The target is a metallo-beta-lactamase domain-containing protein from Bacillota.

Target sequence: MKIQQIRNATLIVEYAGKKFLIDPMLAEKGTYPPFPNSLRQDQFNPLVGLPTSLDNITNVNAVIVTHLHLDHFDSVAKDVLPKDIKMFVQNEEDAKVDRNAGFQNVEVLQEDTVFDNIQLIKTKGEHGRGEILKRTGLVCGVVFKHQNEKTLYVAGDTVWYEAIQEVIDTHKPEIIVVNGGDNQFFEGGSLVMGKDDIYAVYKAAPTAKIISVHMEAVNHWTLSREELKNFIEEKGISSHVLVPDDGESYTF

Starting minibinder sequence: SKRAYRRELRALLREAEDEFGLDLDAWLQSAEIYFLLIDTDDATEEEERALDRYIEYVKEWLRRKR

Folding the sequences together gives this model.
């Protein structure tokens, strides 16, 4: 497989001969206002440009949208993606929104979804802790399985909690992608994984490679790539935790 | 109420759309990531203060653009 970090949570995954675009936020730098009640209220999202052309990003076999937040499925993605492209979404409510936007080939992820002999297994997530969960909405992740590939787990916008351990124990993923920017509002704490959550993923899957994405791209991030690299070095796990720049790719 | 805050925010953003070509829906969508309860009347005091700060942010942004 090949995994390319595009920007924020936007990934291109080549898996068993198929290309997947995950969580596309495709707008130019500075298109959207900052998310409110958080850091960098004087900066516009996304904070950085795309590392490659839209043609390169959108030349894929299928799209996976884990949830419908602006930074995971934006208006540019809705405009530039072919309306007949295969699209996987977390639930029927999200499917209705995308079908109303004109997408003709929308499928809801299940625990037994298959695409061209690739298993796409929906996983649970929690987009924060405590009371903020009433506001952040439903999210999912996905496990990729195929007989000719290592098992891949893309966790999505989730913190570390018991369901993440269950996914690791059940599927034994060899490659794990986490949204690790420790994005926060001023209240309510971490909305996605921070450095301690990433370390918990390592402890649960000490033989896996962990790729931390969703970093430095939207205004409310609190964990920098530099800070995470320093932390993983201090913990002695820098051989297992990868912190890509936008546009970087790994082959597994 | 959150419905009242949403009406004020939408009116300000429509003014910005008309005058500067601002994308009204993108700005509402960005605000709604924090304020998923905008369609309800059960805002906490913290949420009401955050809505007030965001309304003032949009007003200040409009003043600078003019």
């Amino acid at each position: 497989m090949k995994i390319q970090q595009i920007r924020n949570a936007t990934l291109i995954v080549e898996y068993a001969g198929k290309k997947f675009l995950i969580d596309p936020m495709l707008a130019e730098k500075g298109t959207y206002p900052p998310f409110p009640n958080s850091l960098r209220q004087d900066q516009f999202n996304p904070l950085v440009g795309l590392p490659t052309s839209l043609d390169n990003i959108t030349n894929v076999n299928a799209v996976i949208v884990t949830h419908l937040h602006l930074d995971h499925f934006d208006s540019v993605a809705k405009d530039v993606l072919p309306k007949d492209i295969k699209m996987f979404v977390q639930n029927e409510e999200d499917a209705k929104v995308d079908r109303n936007a004109g997408f003709q080939n929308v499928e809801v992820l299940q625990e037994d979804t298959v695409f061209d002999n690739i298993q796409l297994i929906k996983t649970k997530g929690e987009h924060g802790r405590g009371e903020i969960l009433k506001r952040t909405g439903l999210v999912c992740g996905v496990v990729f399985k195929h007989q000719n590939e290592k098992t891949l787990y893309v966790a999505g916008d989730t913190v570390w909690y018991e369901a993440i351990q269950e996914v690791i124990d059940t599927h034994k993923p060899e490659i794990i992608v986490v949204n690790g920017g420790d994005n926060q509002f001023f209240e309510g704490g971490s909305l996605v994984m921070g450095k301690d959550d990433i370390y918990a993923v390592y402890k649960a899957a000490p033989t896996a490679k962990i790729i931390s994405v969703h970093m430095e791209a939207v205004n409310h991030w609190t964990l920098s790539r530099e800070e995470l690299k320093n932390f993983i070095e201090e913990k002695g796990i820098s051989s297992h935790v990868l912190v890509p720049d936008d546009g970087e790719s790994y082959t597994f | 109420s959150k419905r009242a805050y949403r009406r004020e925010l939408r009116a300000l953003l429509r003014e910005a759309e008309d005058e500067f070509g601002l994308d009204l829906d993108a700005w509402l969508q960005s605000a709604e990531i924090y304020f998923l309860l905008i369609d309800t009347d059960d805002a906490t005091e913290e949420e009401e203060r955050a809505l007030d700060r965001y309304i003032e942010y949009v007003k200040e942004w409009l003043r600078r653009k003019r």

All structures and effects on binding described here are computed predictions, not laboratory measurements.

## Step 1

What does F35M/E47Q do to the starting design?

Prediction: The pair is expected to hurt and is dropped. The binder's Phe35 originally rests on target Pro36, and its Glu47 forms a salt bridge with target Arg135. The variant cannot be placed reliably on the target, perhaps because it loses the ring, the charge or both.

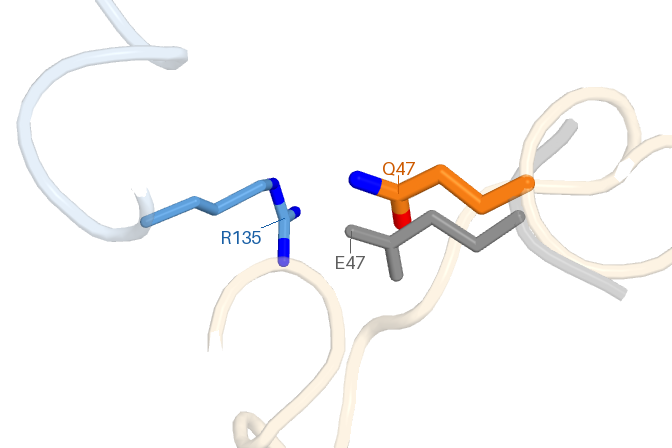
E47Q overlaid on the earlier pose near target Arg135, with the old side chain gray, the new one orange and the target blue. Only one of the repeated predictions is pictured each time, with dashes for its possible hydrogen bonds; a bond that most other predictions lack is treated as absent in the text.

## Step 2

How does A26L/I33H compare with the starting design?

Prediction: It is predicted to impair binding. Binder Ala26 lies against target Tyr32, and binder Ile33 against the target's Phe35, His69 and Phe185. No dependable pose emerges afterwards. Leucine may crowd the first site, or polar histidine may suit the second poorly.

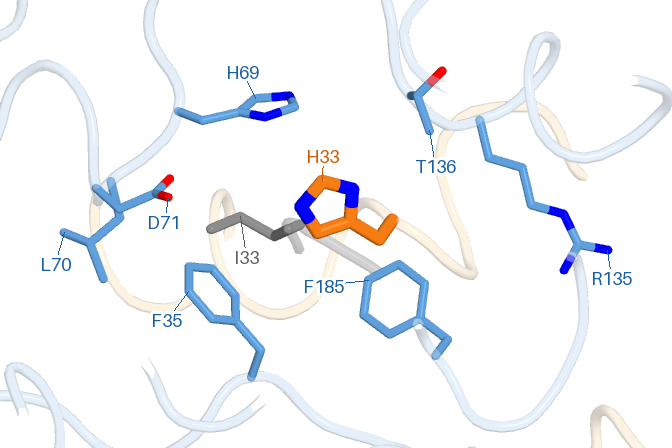
I33H among target Phe35, His69, Leu70 and Phe185.

## Step 3

What happens when the starting design receives Q29L/L36Y?

Prediction: These substitutions are predicted to be harmful. The binder's Gln29 and Leu36 contact target Leu70 and Arg135, respectively. Leucine against leucine and tyrosine against arginine are chemically plausible, but the variant's placement is too uncertain to show what goes amiss.

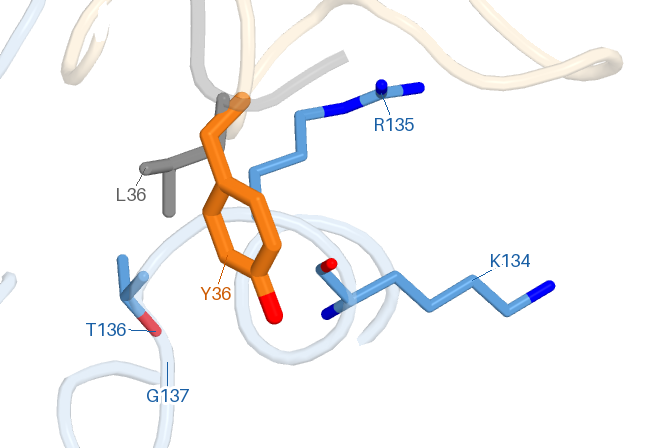
L36Y overlaid on the earlier pose beside target Lys134 through Gly137.

## Step 4

Does R53M/Y54F help or hurt the starting design?

Prediction: It is expected to hurt. In the binder's third helix, Arg53 hydrogen-bonds to target Asn37 and Tyr54 leans on target Pro36. Both substitutions remove hydrogen-bonding groups, which may explain why the variant has no well-defined binding position.

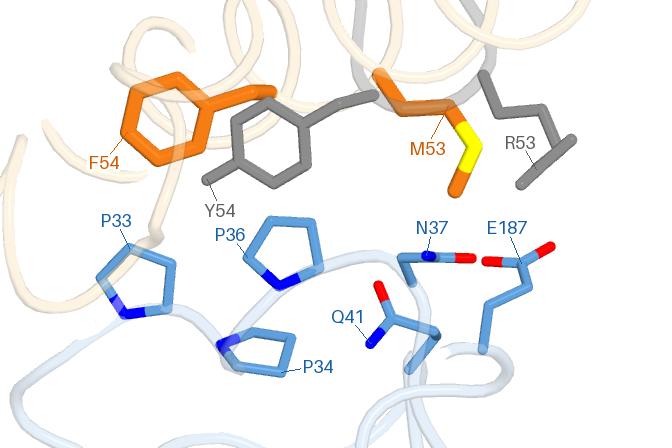
R53M/Y54F near target Pro34, Pro36 and Asn37.

## Step 5

How does the starting design respond to L36A/E47F?

Prediction: The combination is predicted to impair binding. Binder Leu36 and Glu47 both touch target Arg135. Alanine offers less surface and phenylalanine cannot form the salt bridge, so either could account for the uncertain pose that follows.

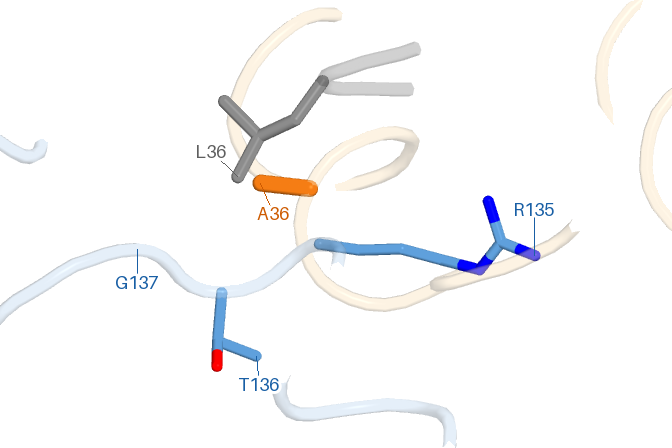
L36A overlaid on the earlier pose beside target Arg135, Thr136 and Gly137.

## Step 6

What is the effect of L36I/L37M, in the loop after the binder's second helix?

Prediction: It is predicted to be harmless but no improvement, so the starting design stays. Binder Met37 keeps the contact Leu37 makes with target Arg135, while Ile36 only grazes that arginine. Binder Ser30 gains a hydrogen bond to the backbone of target Pro33, possibly offsetting the reduced packing.

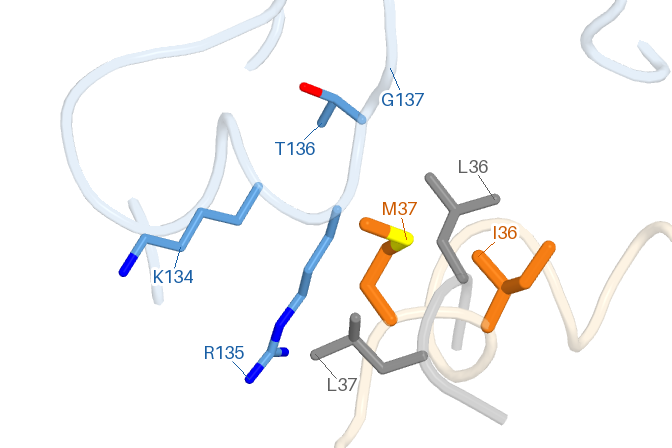
L36I/L37M beside target Lys134 through Gly137.

## Step 7

How does A31L/L37V fare?

Prediction: Harm to binding is predicted, and the pair is dropped. Binder Ala31 sits just within reach of target Pro36, and binder Leu37 lies against target Arg135. With no trustworthy new pose, crowding at position 31 and shorter reach at 37 are only possible explanations.

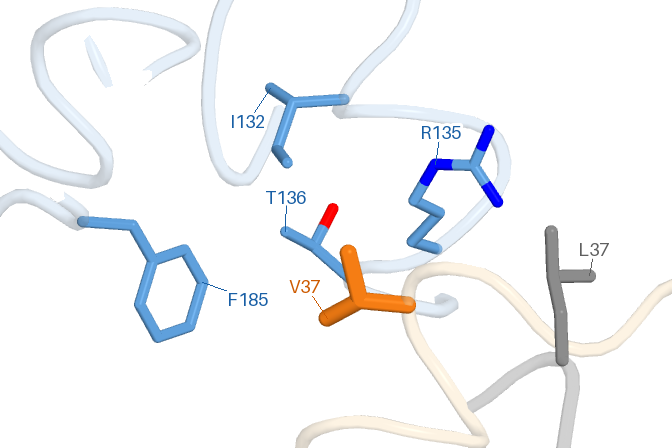
L37V overlaid on the earlier pose near target Ile132, Arg135, Thr136 and Phe185.

## Step 8

What follows from L36W/R53N?

Prediction: This pair is expected to hurt, leaving the starting design as the best design so far. A bulky ring replaces the binder leucine beside target Arg135, and the shorter Asn53 may not reach target Asn37 as Arg53 does. The pose is too doubtful to test either idea.

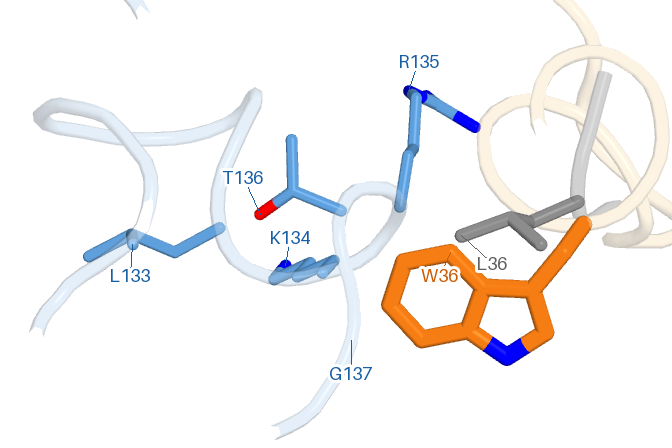
L36W overlaid on the earlier pose beside target Leu133 through Gly137.

## Step 9

What does L36G do on its own?

Prediction: It is predicted to improve binding greatly and gives the best design so far. Binder position 36 loses most of its contact with target Arg135, while binder Ser30 gains a hydrogen bond to the backbone of target Pro33. That bond also appears in step 6 without benefit, so it is unlikely to be the whole explanation. Glycine may let the loop adopt a shape that other residues resist.

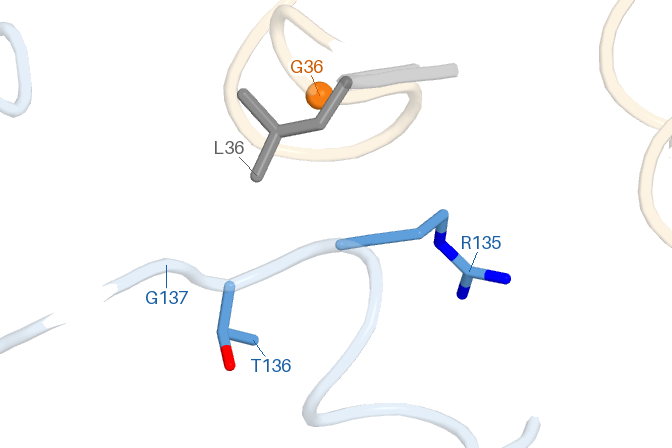
L36G beside target Arg135, Thr136 and Gly137.

## Step 10

With Gly36 in the binder, what does W27L/Y34A do?

Prediction: The pair is expected to help greatly and is carried forward. In the binder's second helix, Trp27 contacts target Pro33 and Phe44, whereas Leu27 contacts Pro33 and Leu70. Binder Ala34 keeps the tyrosine's packing against target Pro36 and Phe185 but gives up hydrogen bonds to Asn37, Arg135 and Glu187.

The binder also shifts. Its Asp23 gains a salt bridge with target Lys78 and a backbone hydrogen bond to target Ser75, and its Leu24 replaces Ala26 against target Tyr32. The binder's Gln29 contact and Ser30 hydrogen bond disappear. Smaller side chains may allow a better overall fit, though neither substitution can be credited alone.

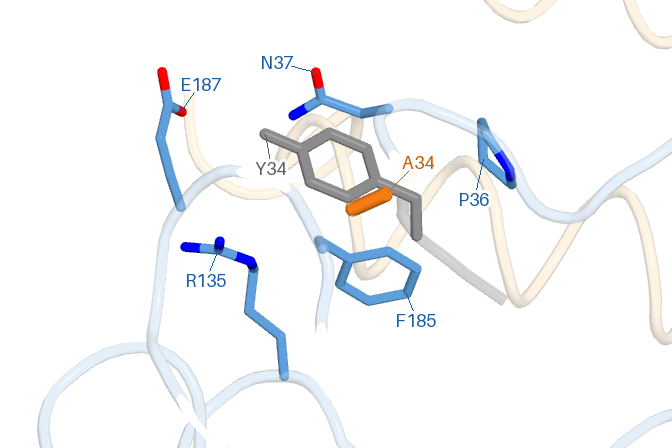
Y34A among target Pro36, Asn37, Arg135, Phe185 and Glu187.

## Step 11

What happens with A34G?

Prediction: Glycine here is predicted to be harmful, so Ala34 stays. Packing against target Pro36 and Phe185 gives way to a backbone hydrogen bond with target Asn37. The alanine methyl probably fills useful space, and glycine also tends to destabilize helices.

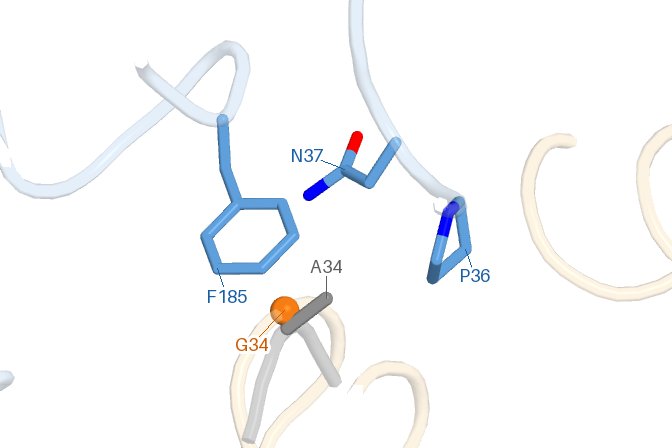
A34G near target Pro36, Asn37 and Phe185.

## Step 12

How does L13F/Y57V compare with the best design so far?

Prediction: It is predicted to be helpful, and both substitutions are kept. Binder Tyr57 touches target Gln41, whereas Val57 meets target Pro34, a nonpolar match. In the binder's first helix, Phe13 brushes target Pro33, where Leu13 has no consistent contact. The binder's Leu24, Tyr54 and Trp61 lose some packing, so the source of the gain is unclear.

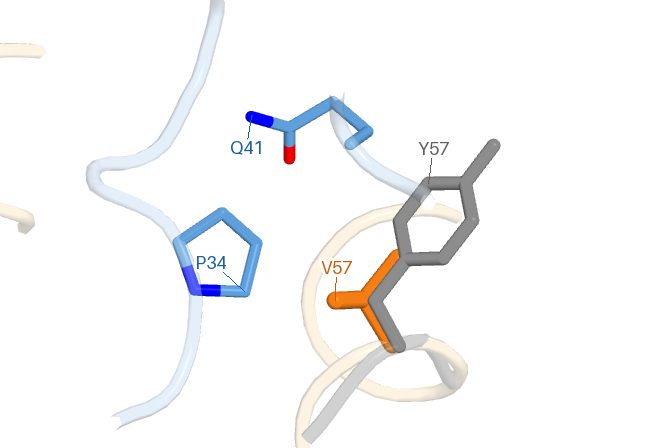
Y57V near target Pro34 and Gln41.

## Step 13

What does the charge reversal R7E do?

Prediction: It is expected to leave binding about unchanged and is not kept. Neither arginine nor glutamate at this site in the binder's first helix makes lasting contact with the target, which probably explains the indifference.

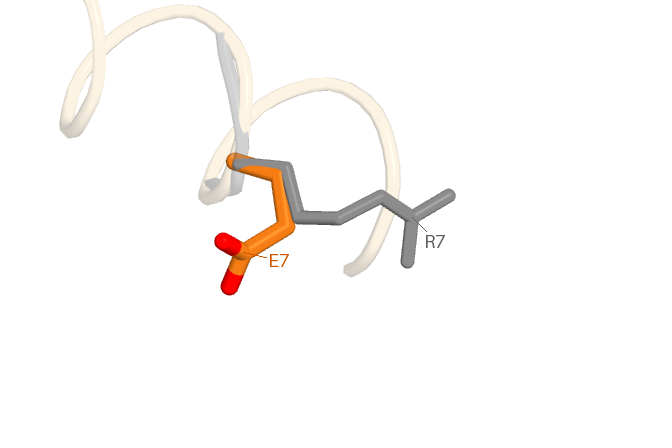
R7E, with no target residue close enough to draw.

## Step 14

Does A26T/I33W help or hurt?

Prediction: The pair is expected to hurt and is set aside. Binder Thr26 touches target Leu70 just as alanine does. Binder Trp33 gains contact with target His69 and a hydrogen bond to the Arg135 backbone, but loses isoleucine's packing against target Thr136 and Phe185. That loss may outweigh the gains, which include closer contact between binder Phe13 and target Pro33.

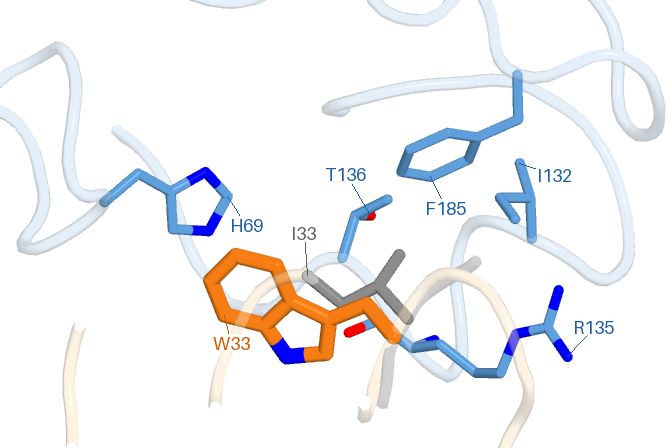
I33W among target His69, Arg135, Thr136 and Phe185.

## Step 15

What is the effect of I33F alone?

Prediction: It is predicted to impair binding, so Ile33 remains. Phenylalanine retains the contacts with target Arg135, Thr136 and Phe185 and adds His69, so the contacts do not explain the result. The site may prefer a compact, branched shape to a ring.

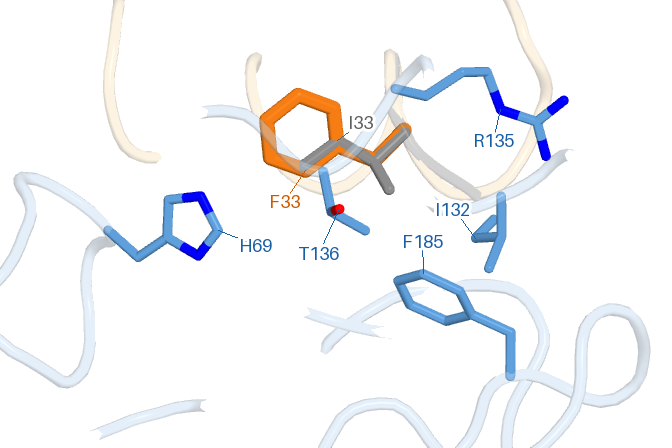
I33F among target His69, Arg135, Thr136 and Phe185.

## Step 16

How does the best design so far respond to L27Y/A34K?

Prediction: These substitutions are predicted to be very harmful and are discarded. Binder Tyr27 keeps leucine's contacts with target Tyr32 and Pro33, adding further packing and hydrogen bonds. Binder Lys34, however, puts a positive charge near target Arg135, and binder Ile33 loses its backbone hydrogen bond to that arginine. The binder's Ala26 and Ser30 also lose packing. Repulsion, crowding or both may be responsible.

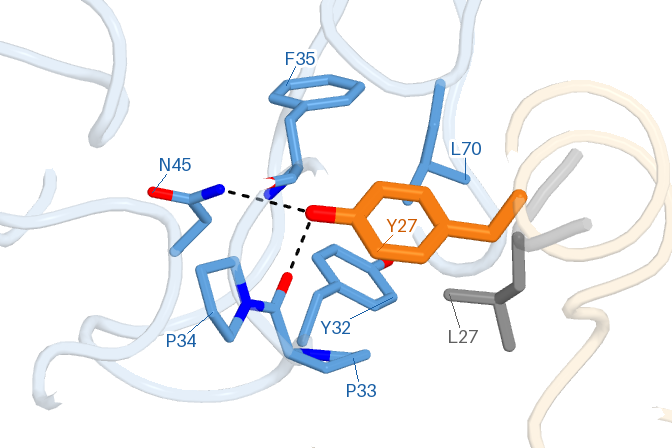
L27Y near target Tyr32 through Phe35, Asn45 and Leu70.

## Step 17

What does F35E do?

Prediction: Glutamate is expected to hurt, and the binder keeps Phe35. The ring covers target Pro36 and Asn37, while glutamate touches only Pro36. Other contacts rearrange too, but a likely cost is placing a charge against the nonpolar proline.

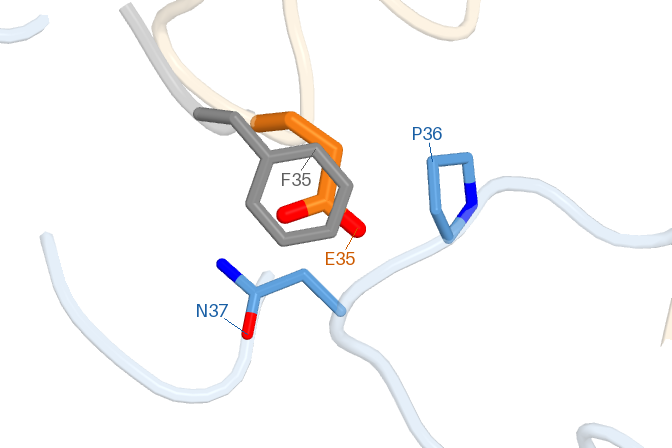
F35E beside target Pro36 and Asn37.

## What this target wants

The best design overall carries L13F/W27L/Y34A/L36G/Y57V and is predicted to bind far better than the starting design.

Final sequence: SKRAYRRELRALFREAEDEFGLDLDALLQSAEIAFGLIDTDDATEEEERALDRYIEVVKEWLRRKR

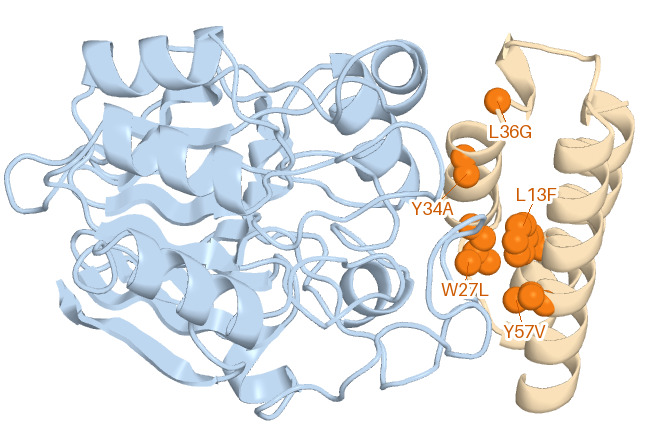
The final complex, with the target pale blue, the binder pale orange and side chains that differ from the start as orange spheres.

The predictions favor a second helix that presents compact, nonpolar side chains: Leu27 against target Tyr32 and Pro33, Ile33 against target Arg135, Thr136 and Phe185, and Ala34 against target Pro36 and Phe185. Next to these, they favor the binder's aromatic Phe35 over target Pro36, then glycine at loop position 36, the only substitution predicted to help in isolation.

In the modelled complex, the binder's Tyr54, Val57 and Trp61 supply aromatic and nonpolar cover for the target's proline-rich loop, and its acidic Asp23 pairs with target Lys78.

The predictions argue against rings at binder position 33, glycine at 34 and glutamate at 35. Lysine at 34 and replacements of Glu47 or Arg53 also look unfavorable, though they appear only in paired substitutions. Extra contacts alone do not ensure better predicted binding, and fit appears to matter more.